Editing an antibody Fv against a phosphate ABC transporter substrate-binding protein

The target is the phosphate ABC transporter substrate-binding protein of Catenovulum maritimum: MIVNKNNPISSMSKQEIIYIYTGRLMAFSNGEQAQPIDLYDGSQEKATFYKITTGKRLSQINSYWAKLSFTGRLKPPLALETQQAAVEYVVNNANAIAYIDEKYLTDDVKVVFRLDS

The starting Fv, with its heavy and light chains each numbered sequentially: VH: EVQLQESGPSLVKPSQTLSLTCSVTGDSSSSLALSWIRKFPGNKLEYMGYIFKKGNTHYHPSLKSRISITRDTSKNQYYLQLNSVTTEDTATYYCARAFDFYWGQGTSVTVSS VL: DIVLTQSPATLSVTPGDSVSLSCRASQSVTIMLHWYQQKSHESPRLLIKYINQLASGIPSRFSGSGSGTDFTLSINSVETEDFGMYFCQQSISENYTFGGGTKLEIK

All structures and outcomes here are computed predictions, and none has been checked by experiment.

1. Heavy F52, in CDR-H2, rests against target Y104 and T106. Is the heavy F52L variant predicted to improve on the starting sequence? Result: Yes, an improvement, and it becomes the parent sequence. Leucine keeps target Y104 and trades T106 for K103, while light S91 gains a backbone hydrogen bond to target Q84. The smaller hydrophobic side chain may let the Fv settle more comfortably.

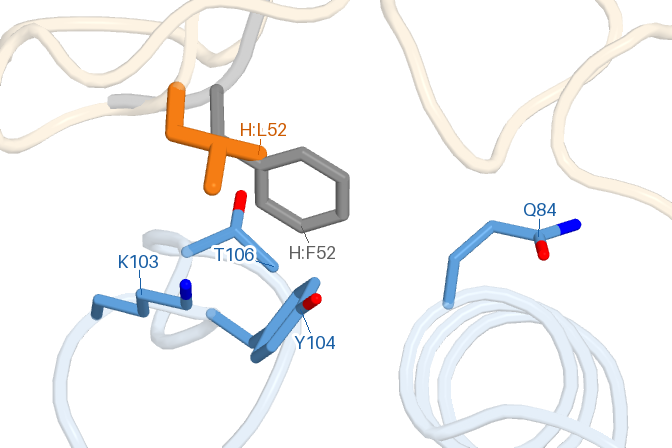
Heavy F52L, with the old side chain gray, the new one orange, and target Q84, K103, Y104 and T106 blue. The close-ups each come from a single predicted structure, whose polar contacts are dashed; the text goes by what most predictions agree on, which may be fewer bonds.

2. Heavy L52 now lies against target K103 and Y104. Does heavy L52I help, hurt or make no difference in the prediction? Result: It hurts badly, and leucine stays. The variant has no reliable placement on the target. Isoleucine is the same size as leucine but branches nearer the backbone, so shape probably matters here as well as hydrophobicity.

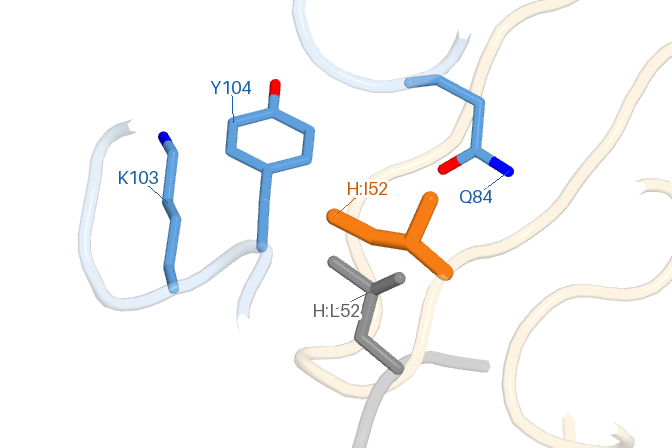
Heavy L52I beside target Q84, K103 and Y104.

3. Heavy L32, in CDR-H1, has no lasting target contact, and heavy D100, in CDR-H3, sits near the like charge of target D108. Is the variant with heavy L32N and D100K predicted to be affinity-enhancing, affinity-reducing or neutral? Result: Affinity-enhancing, and both edits join the parent sequence. The asparagine hydrogen-bonds to target D107, while the lysine touches target V91 and forms a salt bridge with D108. Turning repulsion into attraction is a plausible reason, but either edit could supply the gain.

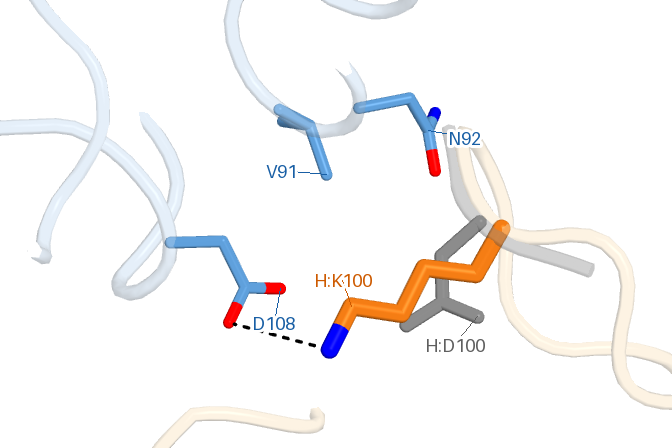
Heavy D100K with target V91, N92 and D108.

4. Heavy K100 holds that salt bridge, while light T30, in CDR-L1, only grazes target A79 and L80. Does the variant with heavy K100R and light T30I outperform the parent sequence in predicted binding? Result: No, it underperforms by a wide margin, and both edits are dropped. No trustworthy bound arrangement emerges. Arginine keeps the charge, so its broader tip may fit poorly, though the light-chain edit could equally be responsible.

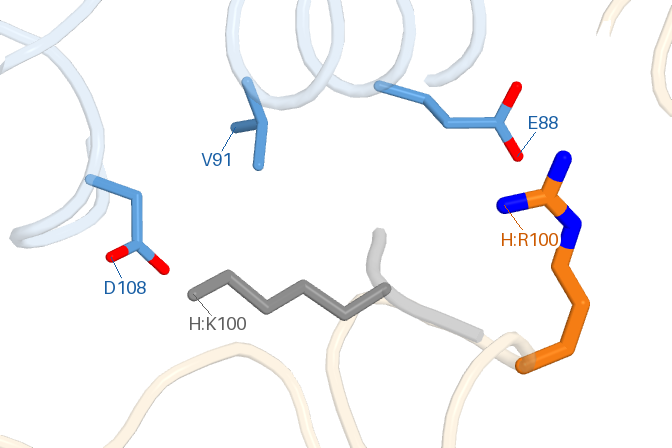
Heavy K100R, laid onto the parent's pose, with target E88, V91 and D108.

5. Heavy S31, in CDR-H1, makes no consistent contact with the target. Should heavy S31R go into an affinity-maturation round? Result: Optional; predicted binding seems unaffected, and serine stays. Arginine finds no regular partner either, which suggests that extra positive charge is of little use unless it reaches an acidic group.

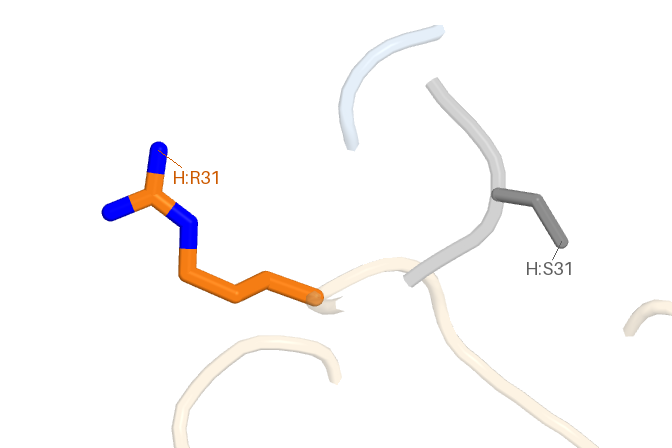
Heavy S31R, with the old binder laid onto the new pose and no target residue near enough to draw.

6. Heavy F99, in CDR-H3, nestles among target Q84, V87, E88 and T106, and its backbone hydrogen-bonds to target N92. Does heavy F99W weaken the modelled interaction? Result: No, it is essentially unaffected, and the parent sequence stands. Tryptophan keeps these contacts and reaches target Y104, while heavy L52 picks up contact with target K103. The site appears to accept a larger ring, but phenylalanine may already provide the useful packing.

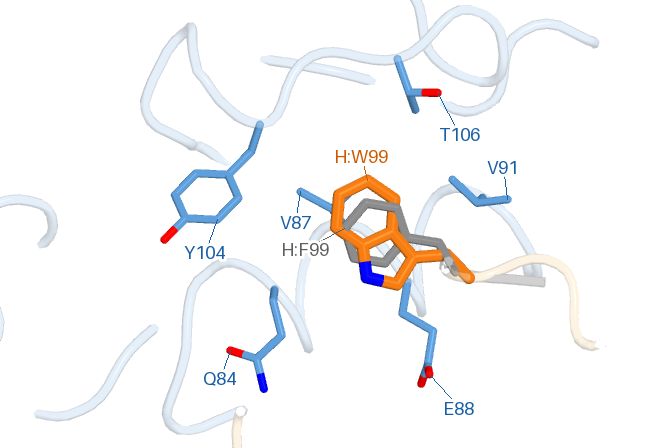
Heavy F99W among target Q84, V87, E88, V91, Y104 and T106.

7. Heavy F101, also in CDR-H3, leans on target E88 and N92. Would you expect heavy F101Y to improve on the parent sequence? Result: No, it is a predicted step backward and is set aside. Tyrosine keeps target N92 and hydrogen-bonds to E88. Light Y50, however, loses its bond to that glutamate's side chain and gains one to the backbone of target Y89, and light I92 leaves target L80. The added hydroxyl may compete for a partner that was already well served.

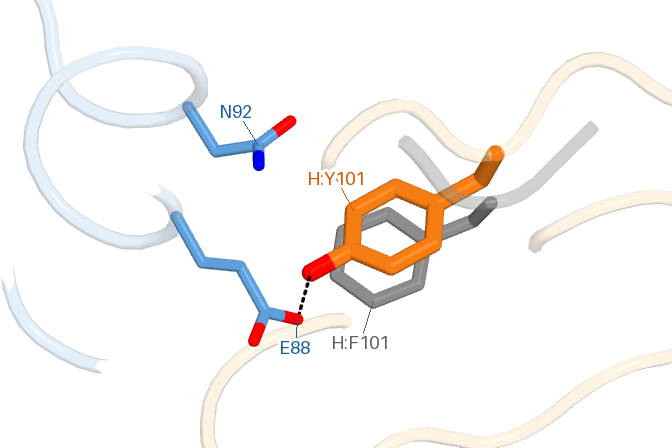
Heavy F101Y beside target E88 and N92.

8. Light M32, in CDR-L1, contacts target L80 and A85, while light E94, in CDR-L3, contacts target T82 and Q84. How would you rate light M32W with light E94L: helpful, harmful or neutral? Result: Very harmful in the prediction, so neither is kept. The Fv cannot be placed with confidence. A rigid tryptophan may crowd the space that flexible methionine fills, or leucine may suit its polar neighbours poorly; this variant cannot separate the two.

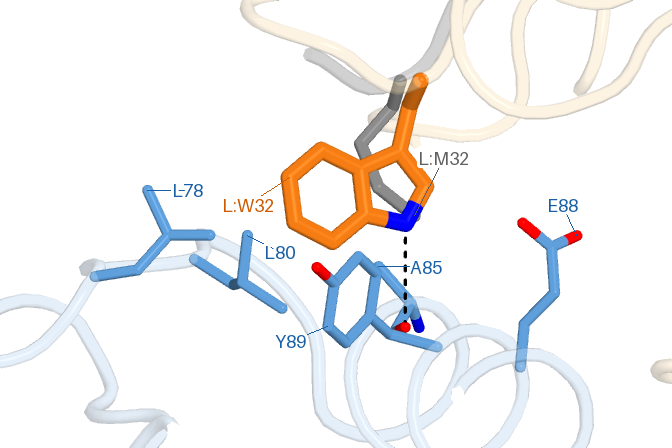
Light M32W with target L78, L80, A85, E88 and Y89.

9. Light M32I alone replaces the same methionine over target L80 and A85. Would you class it as affinity-enhancing, affinity-reducing or neutral? Result: Neutral, as computed, and methionine stays. Isoleucine holds target L80 but not A85. Light Y96 takes over from light Y50 in hydrogen-bonding to the side chain of target E88, and light I92 loses target L80. A hydrophobic residue of similar size seems tolerable, with some rearrangement nearby.

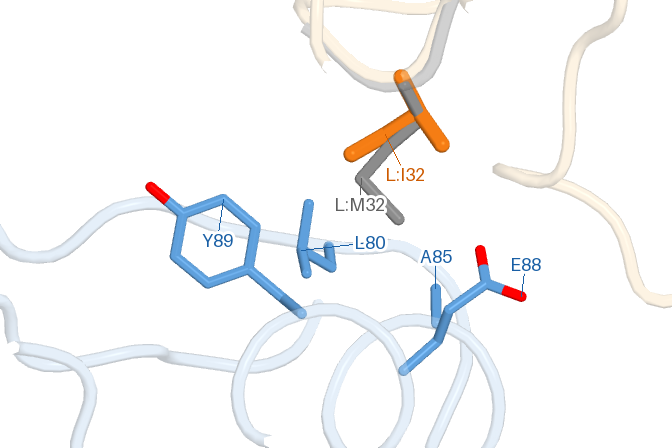
Light M32I with target L80, A85, E88 and Y89.

10. Light K49, a framework residue, just brushes target N92. Does light K49R outperform the parent sequence in modelled binding? Result: No, they perform alike, and lysine remains. Arginine lies against target N92 and hydrogen-bonds to both its side chain and its backbone. These contacts do not explain the level outcome, although such bonds may only replace ones made with water.

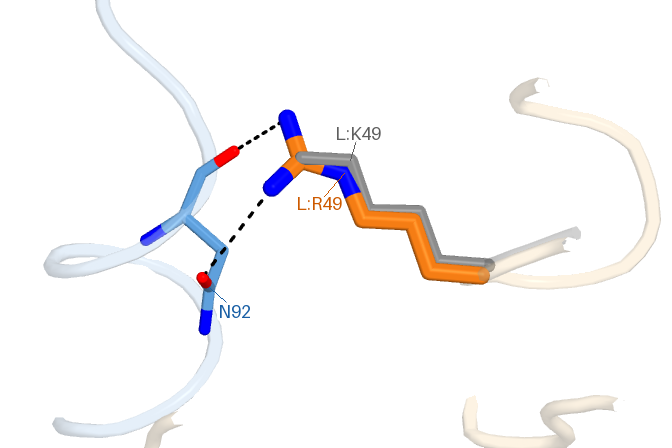
Light K49R next to target N92.

11. Heavy Y50, in CDR-H2, presses on target Q84. Does heavy Y50N belong in an affinity-maturation round? Result: Optional; binding is predicted to stay about the same, and the edit is not carried forward. The shorter asparagine scarcely reaches target Q84, so the ring's contact probably contributes little.

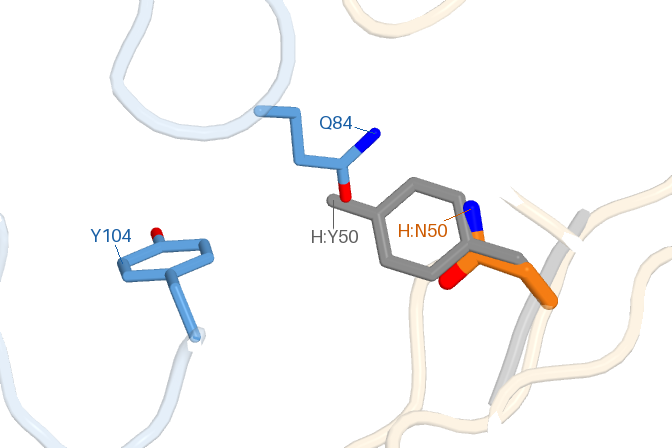
Heavy Y50N with target Q84 and Y104.

12. Heavy S29, in CDR-H1, skims target D107, and heavy K100 touches target V91 while pairing with D108. Do heavy S29N and K100L together weaken the predicted interaction? Result: Yes, severely, and both are discarded. There is no dependable complex to inspect. Leucine cannot form the salt bridge, which is a likely cause, but the asparagine's share is unknown.

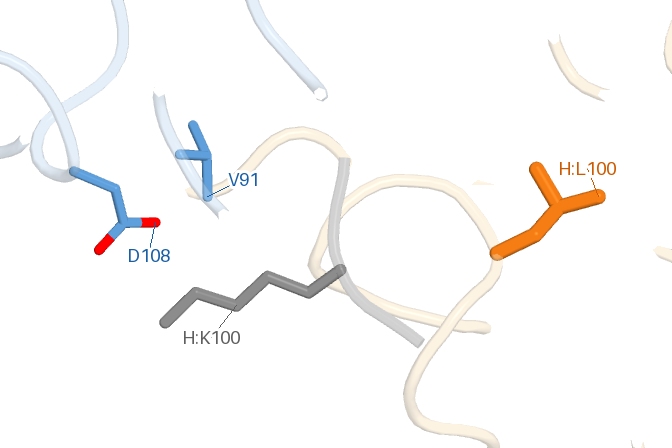
Heavy K100L, laid onto the parent's pose, with target V91 and D108.

13. Heavy A33, in CDR-H1, makes only glancing contact with target T106. Is heavy A33Q predicted to be an improvement on the parent sequence? Result: No, roughly equal, so alanine stays. Glutamine makes no stable target contact, although light K49 gains a hydrogen bond to target N92. The longer side chain seems to be accommodated without finding a partner.

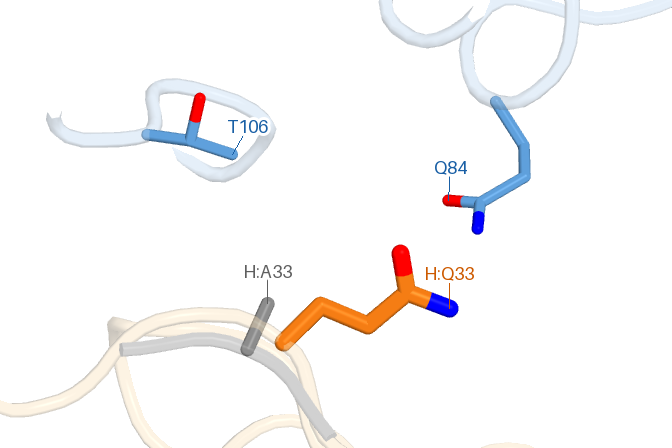
Heavy A33Q with target Q84 and T106.

14. Light E94 lies along target T82 and Q84. Does reversing its charge with light E94R help, hurt or leave things level? Result: The prediction is level, and glutamate is retained. Arginine still contacts target Q84 but gives up T82. Both partners are uncharged, which may be why a long polar side chain of either sign will do.

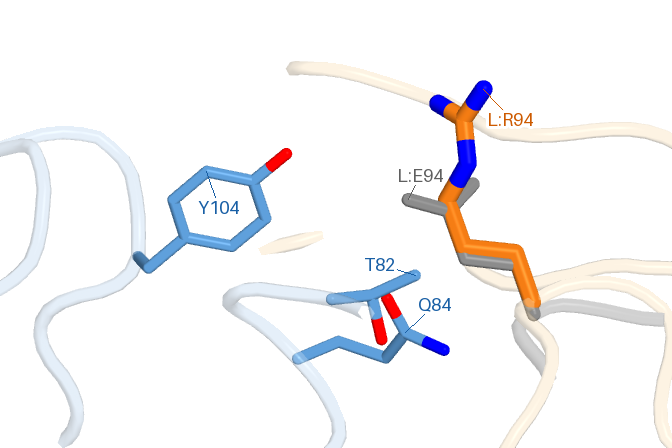
Light E94R with target T82, Q84 and Y104.

15. Light I92, in CDR-L3, sits against target L80 and E81. Is light I92N expected to enhance affinity, reduce it or leave it alone? Result: It enhances predicted affinity and enters the parent sequence. Asparagine lets go of target L80 but stays against E81 and hydrogen-bonds to it, while light M32 gains contact with target E88. An amide that can donate a hydrogen bond probably suits this acidic neighbour better than a hydrocarbon does.

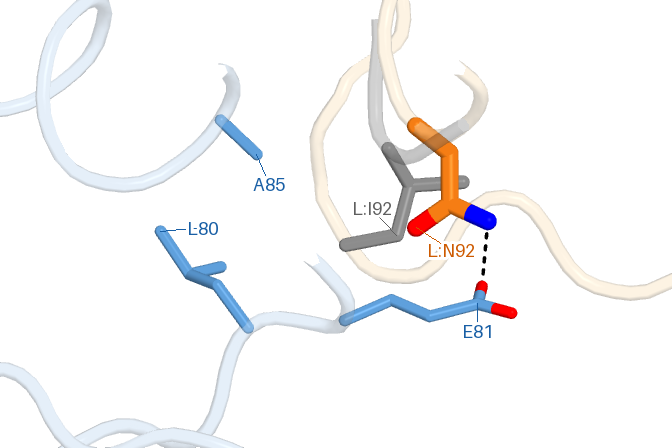
Light I92N beside target L80, E81 and A85.

16. Heavy F101 now rests on target N92, and light I31, in CDR-L1, on target L80 and Y89. Does the variant with heavy F101Y and light I31V outperform the parent sequence in computed binding? Result: No, it underperforms, and neither edit is kept. Valine retains only target Y89. Heavy Y101, light H34 and light Y96 all gain hydrogen bonds to target E88, while light Y50 again loses its own. The tyrosine was unfavourable alone and may be enough to explain the decline, though the lost packing could add to it.

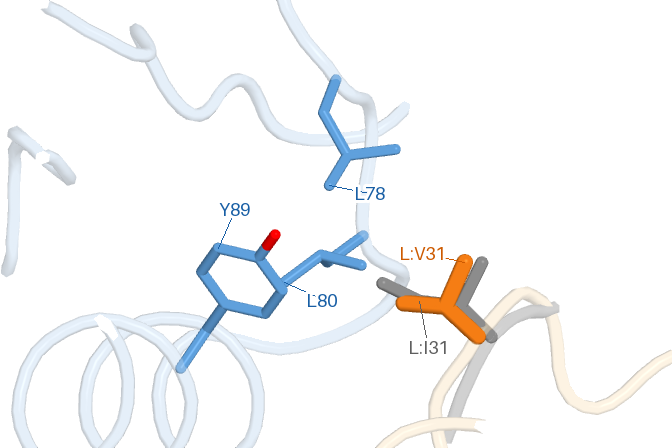
Light I31V with target L78, L80 and Y89.

The best design overall is variant 15, carrying heavy L32N, F52L and D100K and light I92N. It is predicted to be far better than the start, with moderate confidence in its modelled interface.

Its sequence: VH: EVQLQESGPSLVKPSQTLSLTCSVTGDSSSSNALSWIRKFPGNKLEYMGYILKKGNTHYHPSLKSRISITRDTSKNQYYLQLNSVTTEDTATYYCARAFKFYWGQGTSVTVSS VL: DIVLTQSPATLSVTPGDSVSLSCRASQSVTIMLHWYQQKSHESPRLLIKYINQLASGIPSRFSGSGSGTDFTLSINSVETEDFGMYFCQQSNSENYTFGGGTKLEIK

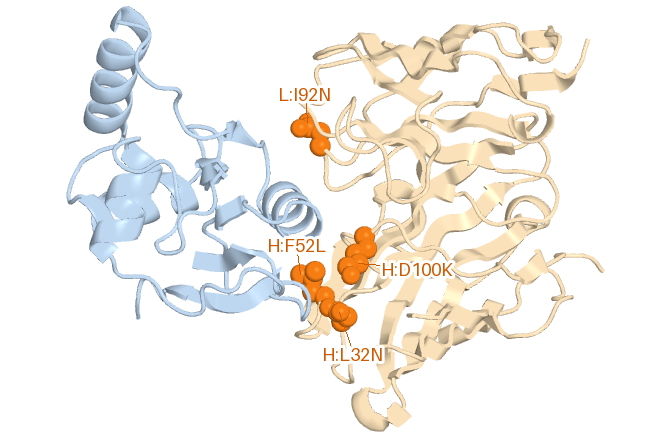
The whole final complex, with the target pale blue, the binder pale orange and the side chains that differ from the start as orange spheres.

What, then, does this target want from a binder? The predictions favor positive charges or hydrogen-bond donors opposite its acidic residues. Heavy R97 and K100 meet target D108, heavy K53 and N32 meet target D107 (the asparagine at its backbone), heavy K54 meets target E102, and light N92 meets target E81. Of these, only light N92 shows its benefit as a single edit.

They also favor well-fitted hydrophobic packing: leucine at heavy 52 against target K103 and Y104, an aromatic ring at heavy 99 over target Q84, V87 and E88, and medium-sized hydrophobic side chains at light 31 and 32 near target L80. Light Y50 and S91 supply hydrogen bonds to target E88, with phenylalanine preferred to tyrosine nearby at heavy 101.

The predictions argue against isoleucine at heavy 52. Replacing heavy K100 with arginine or leucine, or putting tryptophan at light 32, also looks risky, although each is seen only alongside another edit. Extra contacts alone do not reliably raise predicted affinity, so each new one should be weighed against those it displaces.